Nanobody mutations against the twitching motility protein PilT

The target is the bacterial twitching motility protein PilT.

Target sequence: MRYLLDTHIFLWWIVDQPKLSAAAKCVIAAPDHEMYVSAASTWEMIIKSVIGKLSLPPSPEEFIRDQLRINRMLPLPITIEHSLTLATLPMIHKDPFDRMLIAQTIFEEMVLITDDPVIKNYQVNVFPSC

Starting nanobody, numbered sequentially along the chain: EVQLVESGGGVVQPGGSLRLSCAASGFILRNRFNYWYRQAAGIERELIASIEQRDVTTYVDSVKGRFTISRDNSENTMYLQMNSLRAEDTGLYYCASWRILYDGTRYGSGYWGQGTLVTVSS

Co-folded model of the target and the binder:
Amino acid sequence: MRYLLDTHIFLWWIVDQPKLSAAAKCVIAAPDHEMYVSAASTWEMIIKSVIGKLSLPPSPEEFIRDQLRINRMLPLPITIEHSLTLATLPMIHKDPFDRMLIAQTIFEEMVLITDDPVIKNYQVNVFPSC
Amino acid sequence: EVQLVESGGGVVQPGGSLRLSCAASGFILRNRFNYWYRQAAGIERELIASIEQRDVTTYVDSVKGRFTISRDNSENTMYLQMNSLRAEDTGLYYCASWRILYDGTRYGSGYWGQGTLVTVSS
């Protein structure tokens, strides 16, 4: 099964956040599941680090690469087809990073791990993180 | 007051050993991302070793097999055991500790020590 992590779910996993449900932790830890982190999420993290809204150990790019490797998480690049899939999304969310994650989940036929209740209003497969 | 204080630096011959200590006060090292960095003259500070919350350790290739990071939660102190020291290991060694938060209103923090000097020379 292929899962795509919401940006804050990735961060919650690496800091062992208690809000992440036991069921979500079991899915992320399972060796026969493929956990993906989107380039949209790494882009969002770098922006927030630069503007002081996410404090990461220097250098943030090395930290993120290390965490992907340590946690056996697969990179998911953004393709033209992913961005064209955005045209099919209703304007429920306004956050462009969240919208890209939804579009990628739909196009790649993945399951999105998230706690965002608004995402249920899209036609996307969701695994709840809480 | 929040502090990280390194100790254990000194002069050692090539092939020798040193153990660096980093004592934390004002906060707890457990449940944080904890690091050793080093800085040689004229070079940017480089990450050399880490120990994270789940006790996963990482090392850069140049120190792998020679250096060991560890943490003693009862002493609120982390260590860097440095064996088989080489001239290129000379530099200032800094400890650092990061708490990473991402909840929309809190952004986490990082703390640095002031450094301890290691000189490897014959």

All structures are modeled, and the effects on binding are estimates that no experiment has tested.

The first design makes Y107L in the nanobody's CDR3 and is predicted to bind about as well as the starting sequence, which remains the baseline. Leucine keeps the tyrosine's contact with target Lys53, and a backbone hydrogen bond to target Ser55 disappears at no apparent cost.

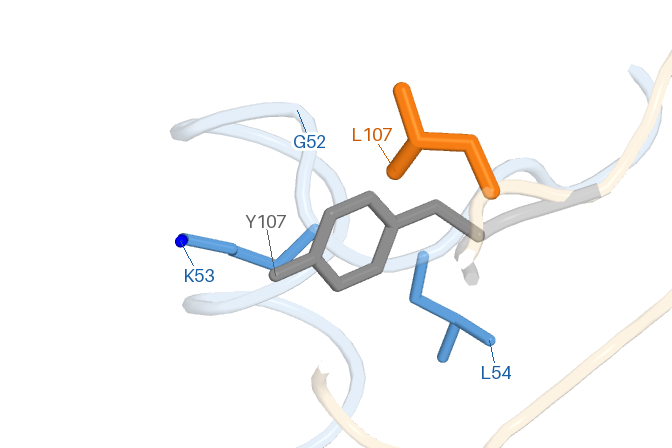
Y107L with target Gly52, Lys53 and Leu54, showing the old side chain in gray, the new one in orange and the target's residues in blue. Only one of the repeated predictions is pictured each time, with dashes for its possible hydrogen bonds; only those that persist from model to model count as bonds in the text.

W98Y, also in CDR3, is predicted to bind worse. Tryptophan lies along target Ser55 through Pro58 and hydrogen bonds to Ser55 and the Leu56 backbone. Tyrosine still meets Leu56 and both prolines but makes neither bond, apparently with nothing to compensate.

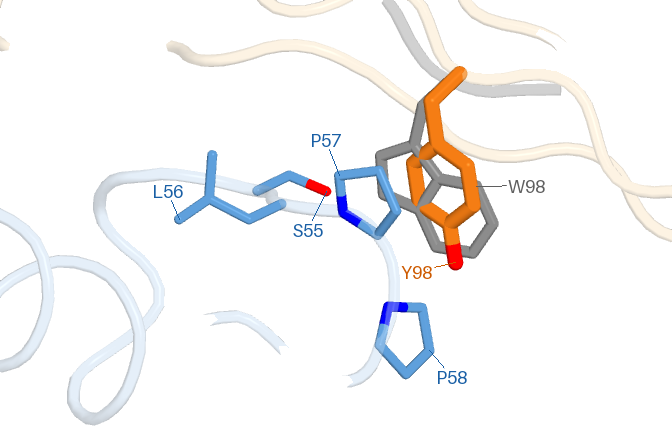
W98Y with target Ser55, Leu56, Pro57 and Pro58.

For W98A, the predicted effect is strongly negative. The nanobody can no longer be placed reliably on the target, plausibly because a methyl group cannot cover the target prolines as the indole does.

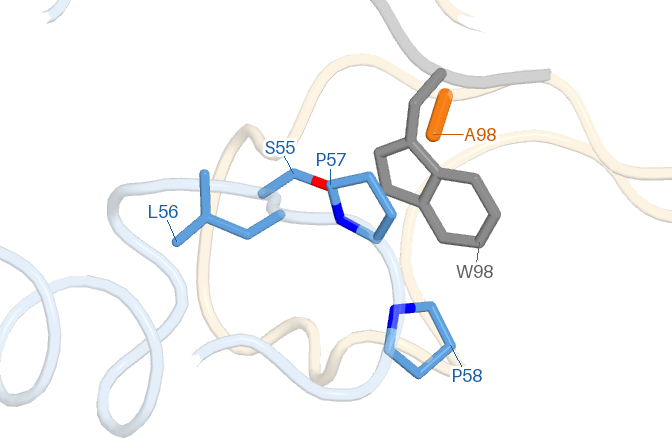
W98A, laid onto the earlier design's pose, with target Ser55, Leu56, Pro57 and Pro58.

The W98F design is expected to be a stronger binder and becomes the baseline. Phenylalanine gives up the tryptophan's hydrogen bonds and rests only against target Pro57 and Pro58. Around it, binder Phe33 reaches target Pro57, binder Ile100 reaches target Ile14, and binder Leu101 pairs its backbone with that of target Ser55. Binder Tyr37 loses contact with target Pro58, and binder Tyr102 loses its bond to target Glu44. A compact, wholly nonpolar ring may let the neighboring residues settle more favorably, which tyrosine's hydroxyl could hinder.

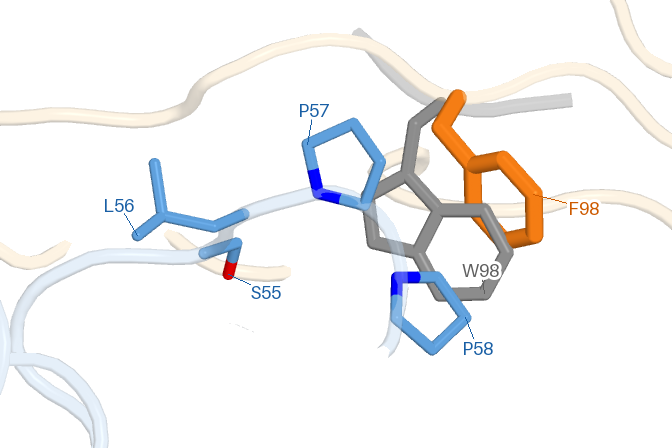
W98F with target Ser55, Leu56, Pro57 and Pro58.

V56H in CDR2 leaves predicted binding essentially unchanged and is not kept. Valine and histidine both lean on target Ile70, suggesting that this contact tolerates some variation in shape and polarity.

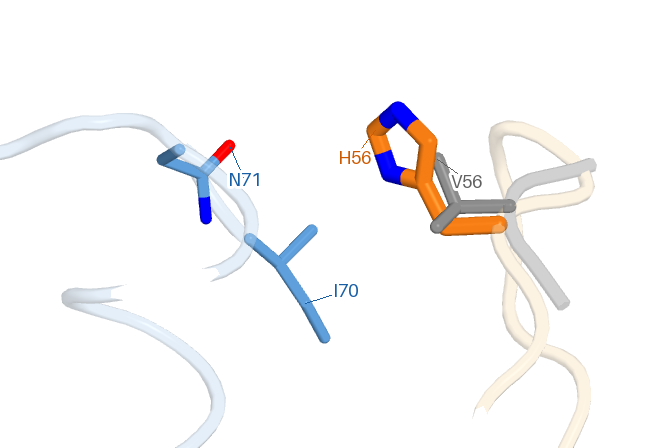
V56H with target Ile70 and Asn71.

With L101F in CDR3, the nanobody is expected to be a weaker binder. Leucine sits against target Ser55 and shares a backbone hydrogen bond with it, whereas phenylalanine only grazes Lys53 through Ser55. The bulkier ring may disturb the backbone pairing, and a new contact between binder Gln53 and target Asp16 does not make up for the loss.

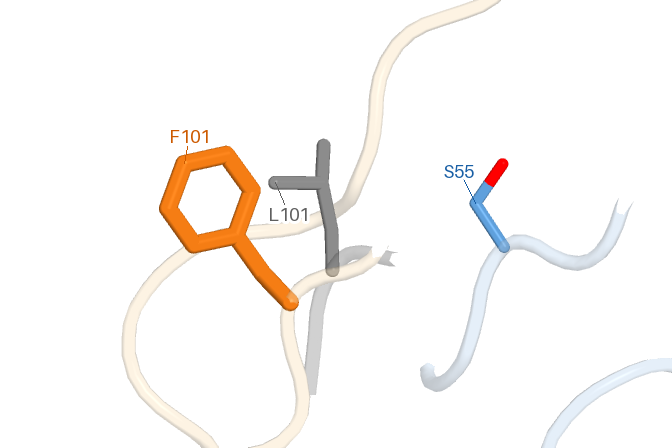
L101F with target Ser55.

The next design combines R99H and S109L in CDR3 and is predicted to bind much worse. Both original residues only brush target Ser55, yet the mutant has no dependable binding mode. The contacts do not explain so large an effect, and neither mutation can be singled out.

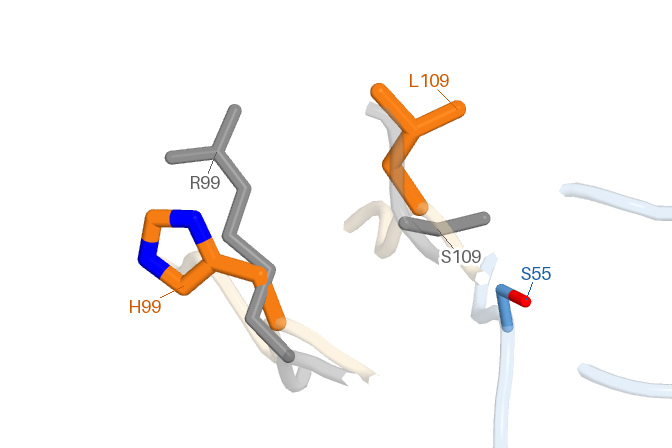
R99H and S109L with target Ser55.

F98N has a strongly negative predicted effect. The complex becomes too uncertain to interpret, but a small polar amide is probably a poor substitute for an aromatic face against target Pro57 and Pro58.

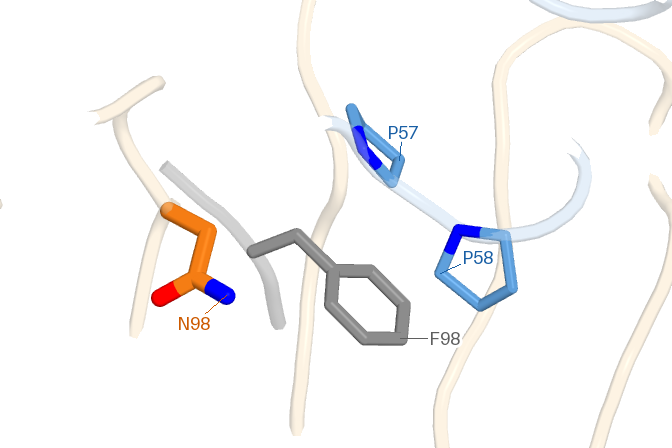
F98N with target Pro57 and Pro58.

Pairing E52Y in CDR2 with the reversion F98W gives a design predicted to bind worse. Tyr52 trades the glutamate's hydrogen bond to target Gln67 for contact with target Ile70. Trp98 keeps both target prolines and regains Leu56 and the bond to Ser55. The result agrees with the earlier preference for Phe98, though the separate effect of E52Y is unknown.

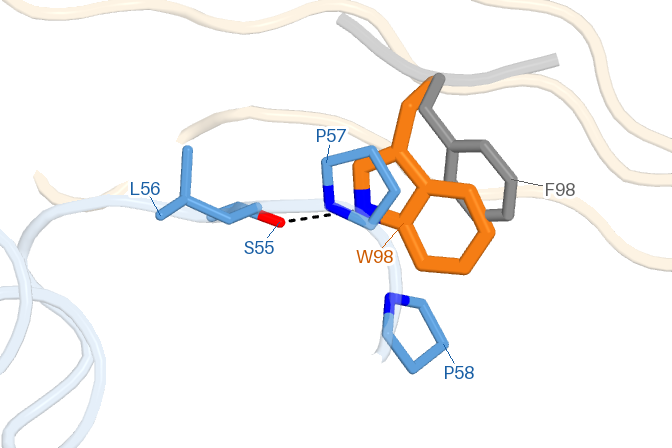
F98W with target Ser55, Leu56, Pro57 and Pro58.

The F98L design is expected to be a much weaker binder. Without the ring against target Pro57 and Pro58, no convincing complex emerges. Since leucine is also nonpolar, hydrophobicity alone seems insufficient. Aromatic faces stack well on proline rings, which may be why phenylalanine, tryptophan and tyrosine all support a defined interface while alanine, asparagine and leucine do not.

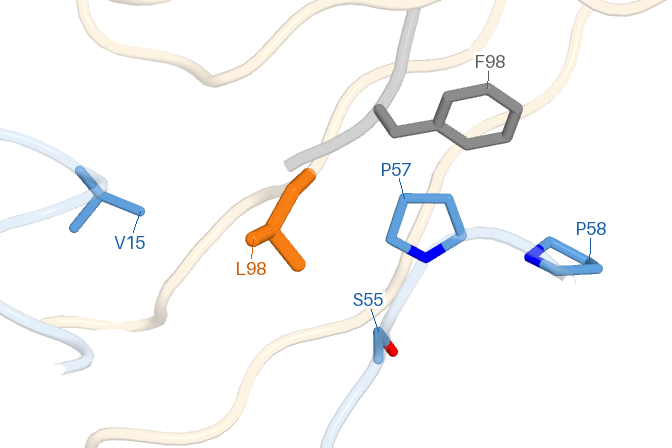
F98L with target Val15, Ser55, Pro57 and Pro58.

In CDR1, F33M is predicted to bind far worse. Phe33 bridges target Val15, Pro57 and Phe63, and with methionine the nanobody's placement becomes uncertain. A flexible chain may be unable to span these separate parts of the target as a broad, rigid ring does.

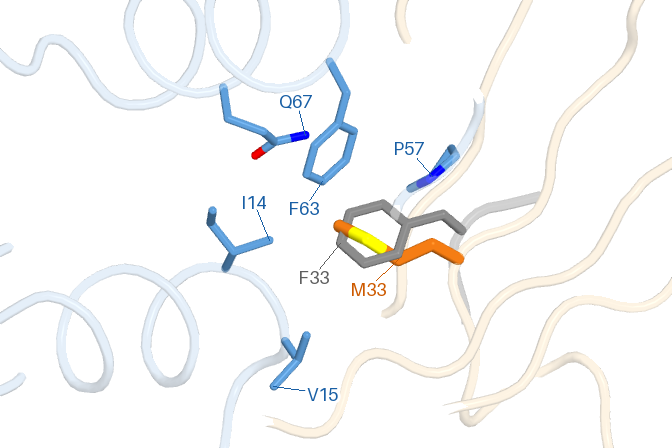
F33M with target Ile14, Val15, Pro57, Phe63 and Gln67.

The predicted effect of Y102W in CDR3 is positive, and it joins W98F in the baseline. Tyrosine contacts target Leu11 and Leu54; tryptophan keeps both and adds Trp12 and Val15. The larger ring probably covers more of this hydrophobic helix surface.

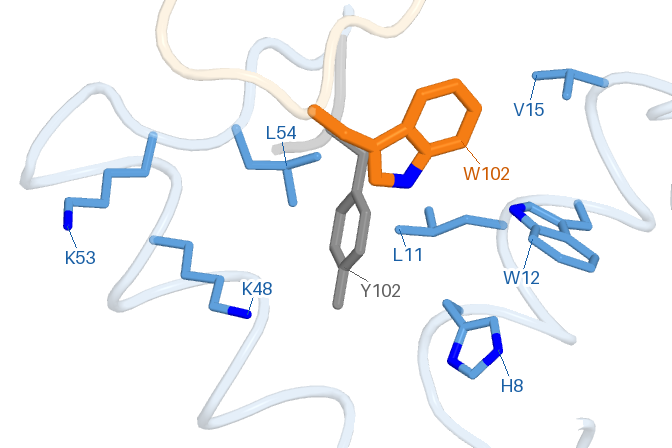
Y102W with target His8, Leu11, Trp12, Val15, Lys48, Lys53 and Leu54.

A design with the reversion W102Y and the nearby T105Y is predicted to bind worse. Tyr102 retains only target Leu54. Binder Thr105 lies at the edge of target Ser55, and its replacement finds no consistent partner, although binder Ser109 gains a hydrogen bond to that serine. Losing the tryptophan's helix contacts is a likely cause, but T105Y is not tested alone.

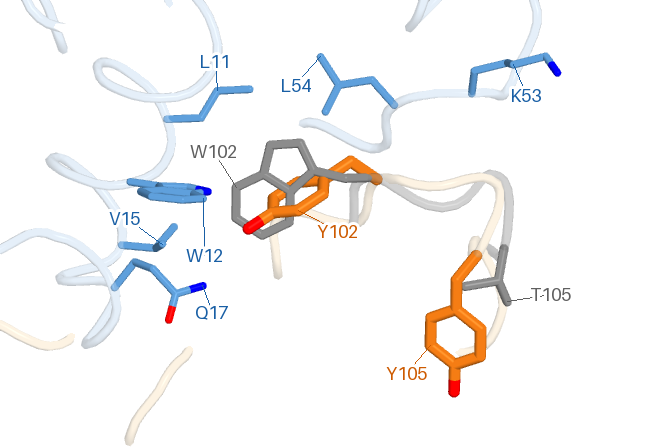
W102Y and T105Y with target Leu11, Trp12, Val15, Gln17, Lys53 and Leu54.

Together, Q53D in CDR2 and G104Q in CDR3 have a negative predicted effect. Binder Gln53 hydrogen bonds to the backbone of target Ile14 and contacts Val15, while the shorter, charged aspartate scarcely reaches either. Gln104 loses the glycine's backbone hydrogen bond with target Lys53. Either loss could outweigh the bond that binder Tyr37 regains to the backbone of target Pro58.

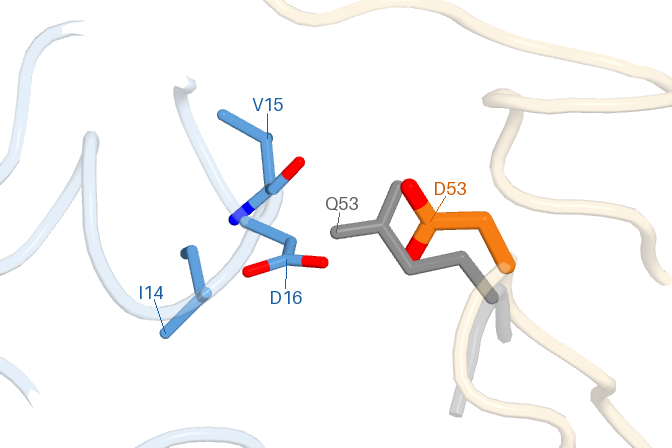
Q53D with target Ile14, Val15 and Asp16.

The design carrying Q53P in CDR2 and L101I in CDR3 is expected to be a stronger binder, and both mutations are kept. Pro53 gives up the hydrogen bond to target Ile14 but stays against Val15, and neighboring binder Arg54 gains contact with target Asp16. Ile101 preserves the backbone bond with target Ser55 and also nestles against that residue. Proline may stiffen CDR2 and the branched isoleucine may favor an extended backbone, but their contributions cannot be separated.

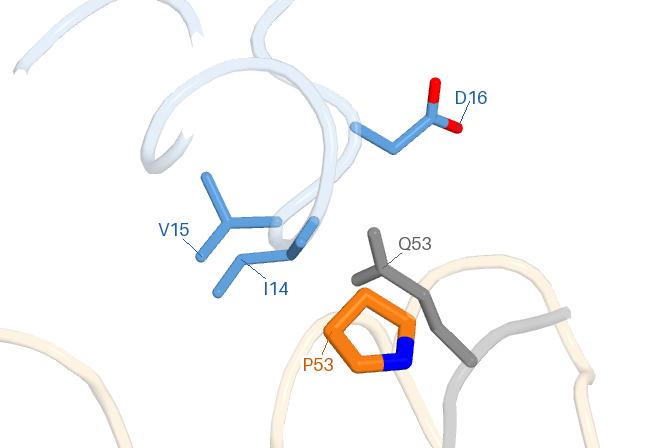
Q53P with target Ile14, Val15 and Asp16.

The best design overall carries Q53P, W98F, L101I and Y102W. It is predicted to bind far better than the starting nanobody, with moderate confidence in its modeled interface.

Final sequence: EVQLVESGGGVVQPGGSLRLSCAASGFILRNRFNYWYRQAAGIERELIASIEPRDVTTYVDSVKGRFTISRDNSENTMYLQMNSLRAEDTGLYYCASFRIIWDGTRYGSGYWGQGTLVTVSS

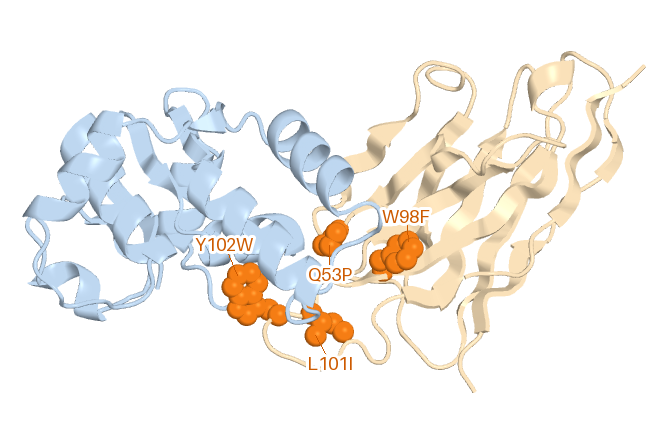
The whole final complex, with the target in pale blue, the nanobody in pale orange and the side chains that differ from the start as orange spheres.

Against PilT, the predictions favor an interface built around three aromatic binder residues. Position 98 does best with phenylalanine against target Pro57 and Pro58. Phe33 bridges target Ile14, Val15, Pro57 and Phe63, with binder Ile100 sharing much of that patch. Position 102 prefers the larger tryptophan, which in the final model meets target Thr7, His8, Leu11 and Leu54.

Around this core, the favored design pairs its CDR3 backbone with target Lys53 and Ser55 and carries Pro53 and Ile101 together. It also keeps hydrogen bonds from binder Glu52 to target Gln67 and from binder Arg54 to target Trp13 and Asn71, though their individual worth is untested. The predictions argue against nonaromatic residues at binder position 98, methionine at 33 and phenylalanine at 101, and against combining R99H with S109L or Q53D with G104Q.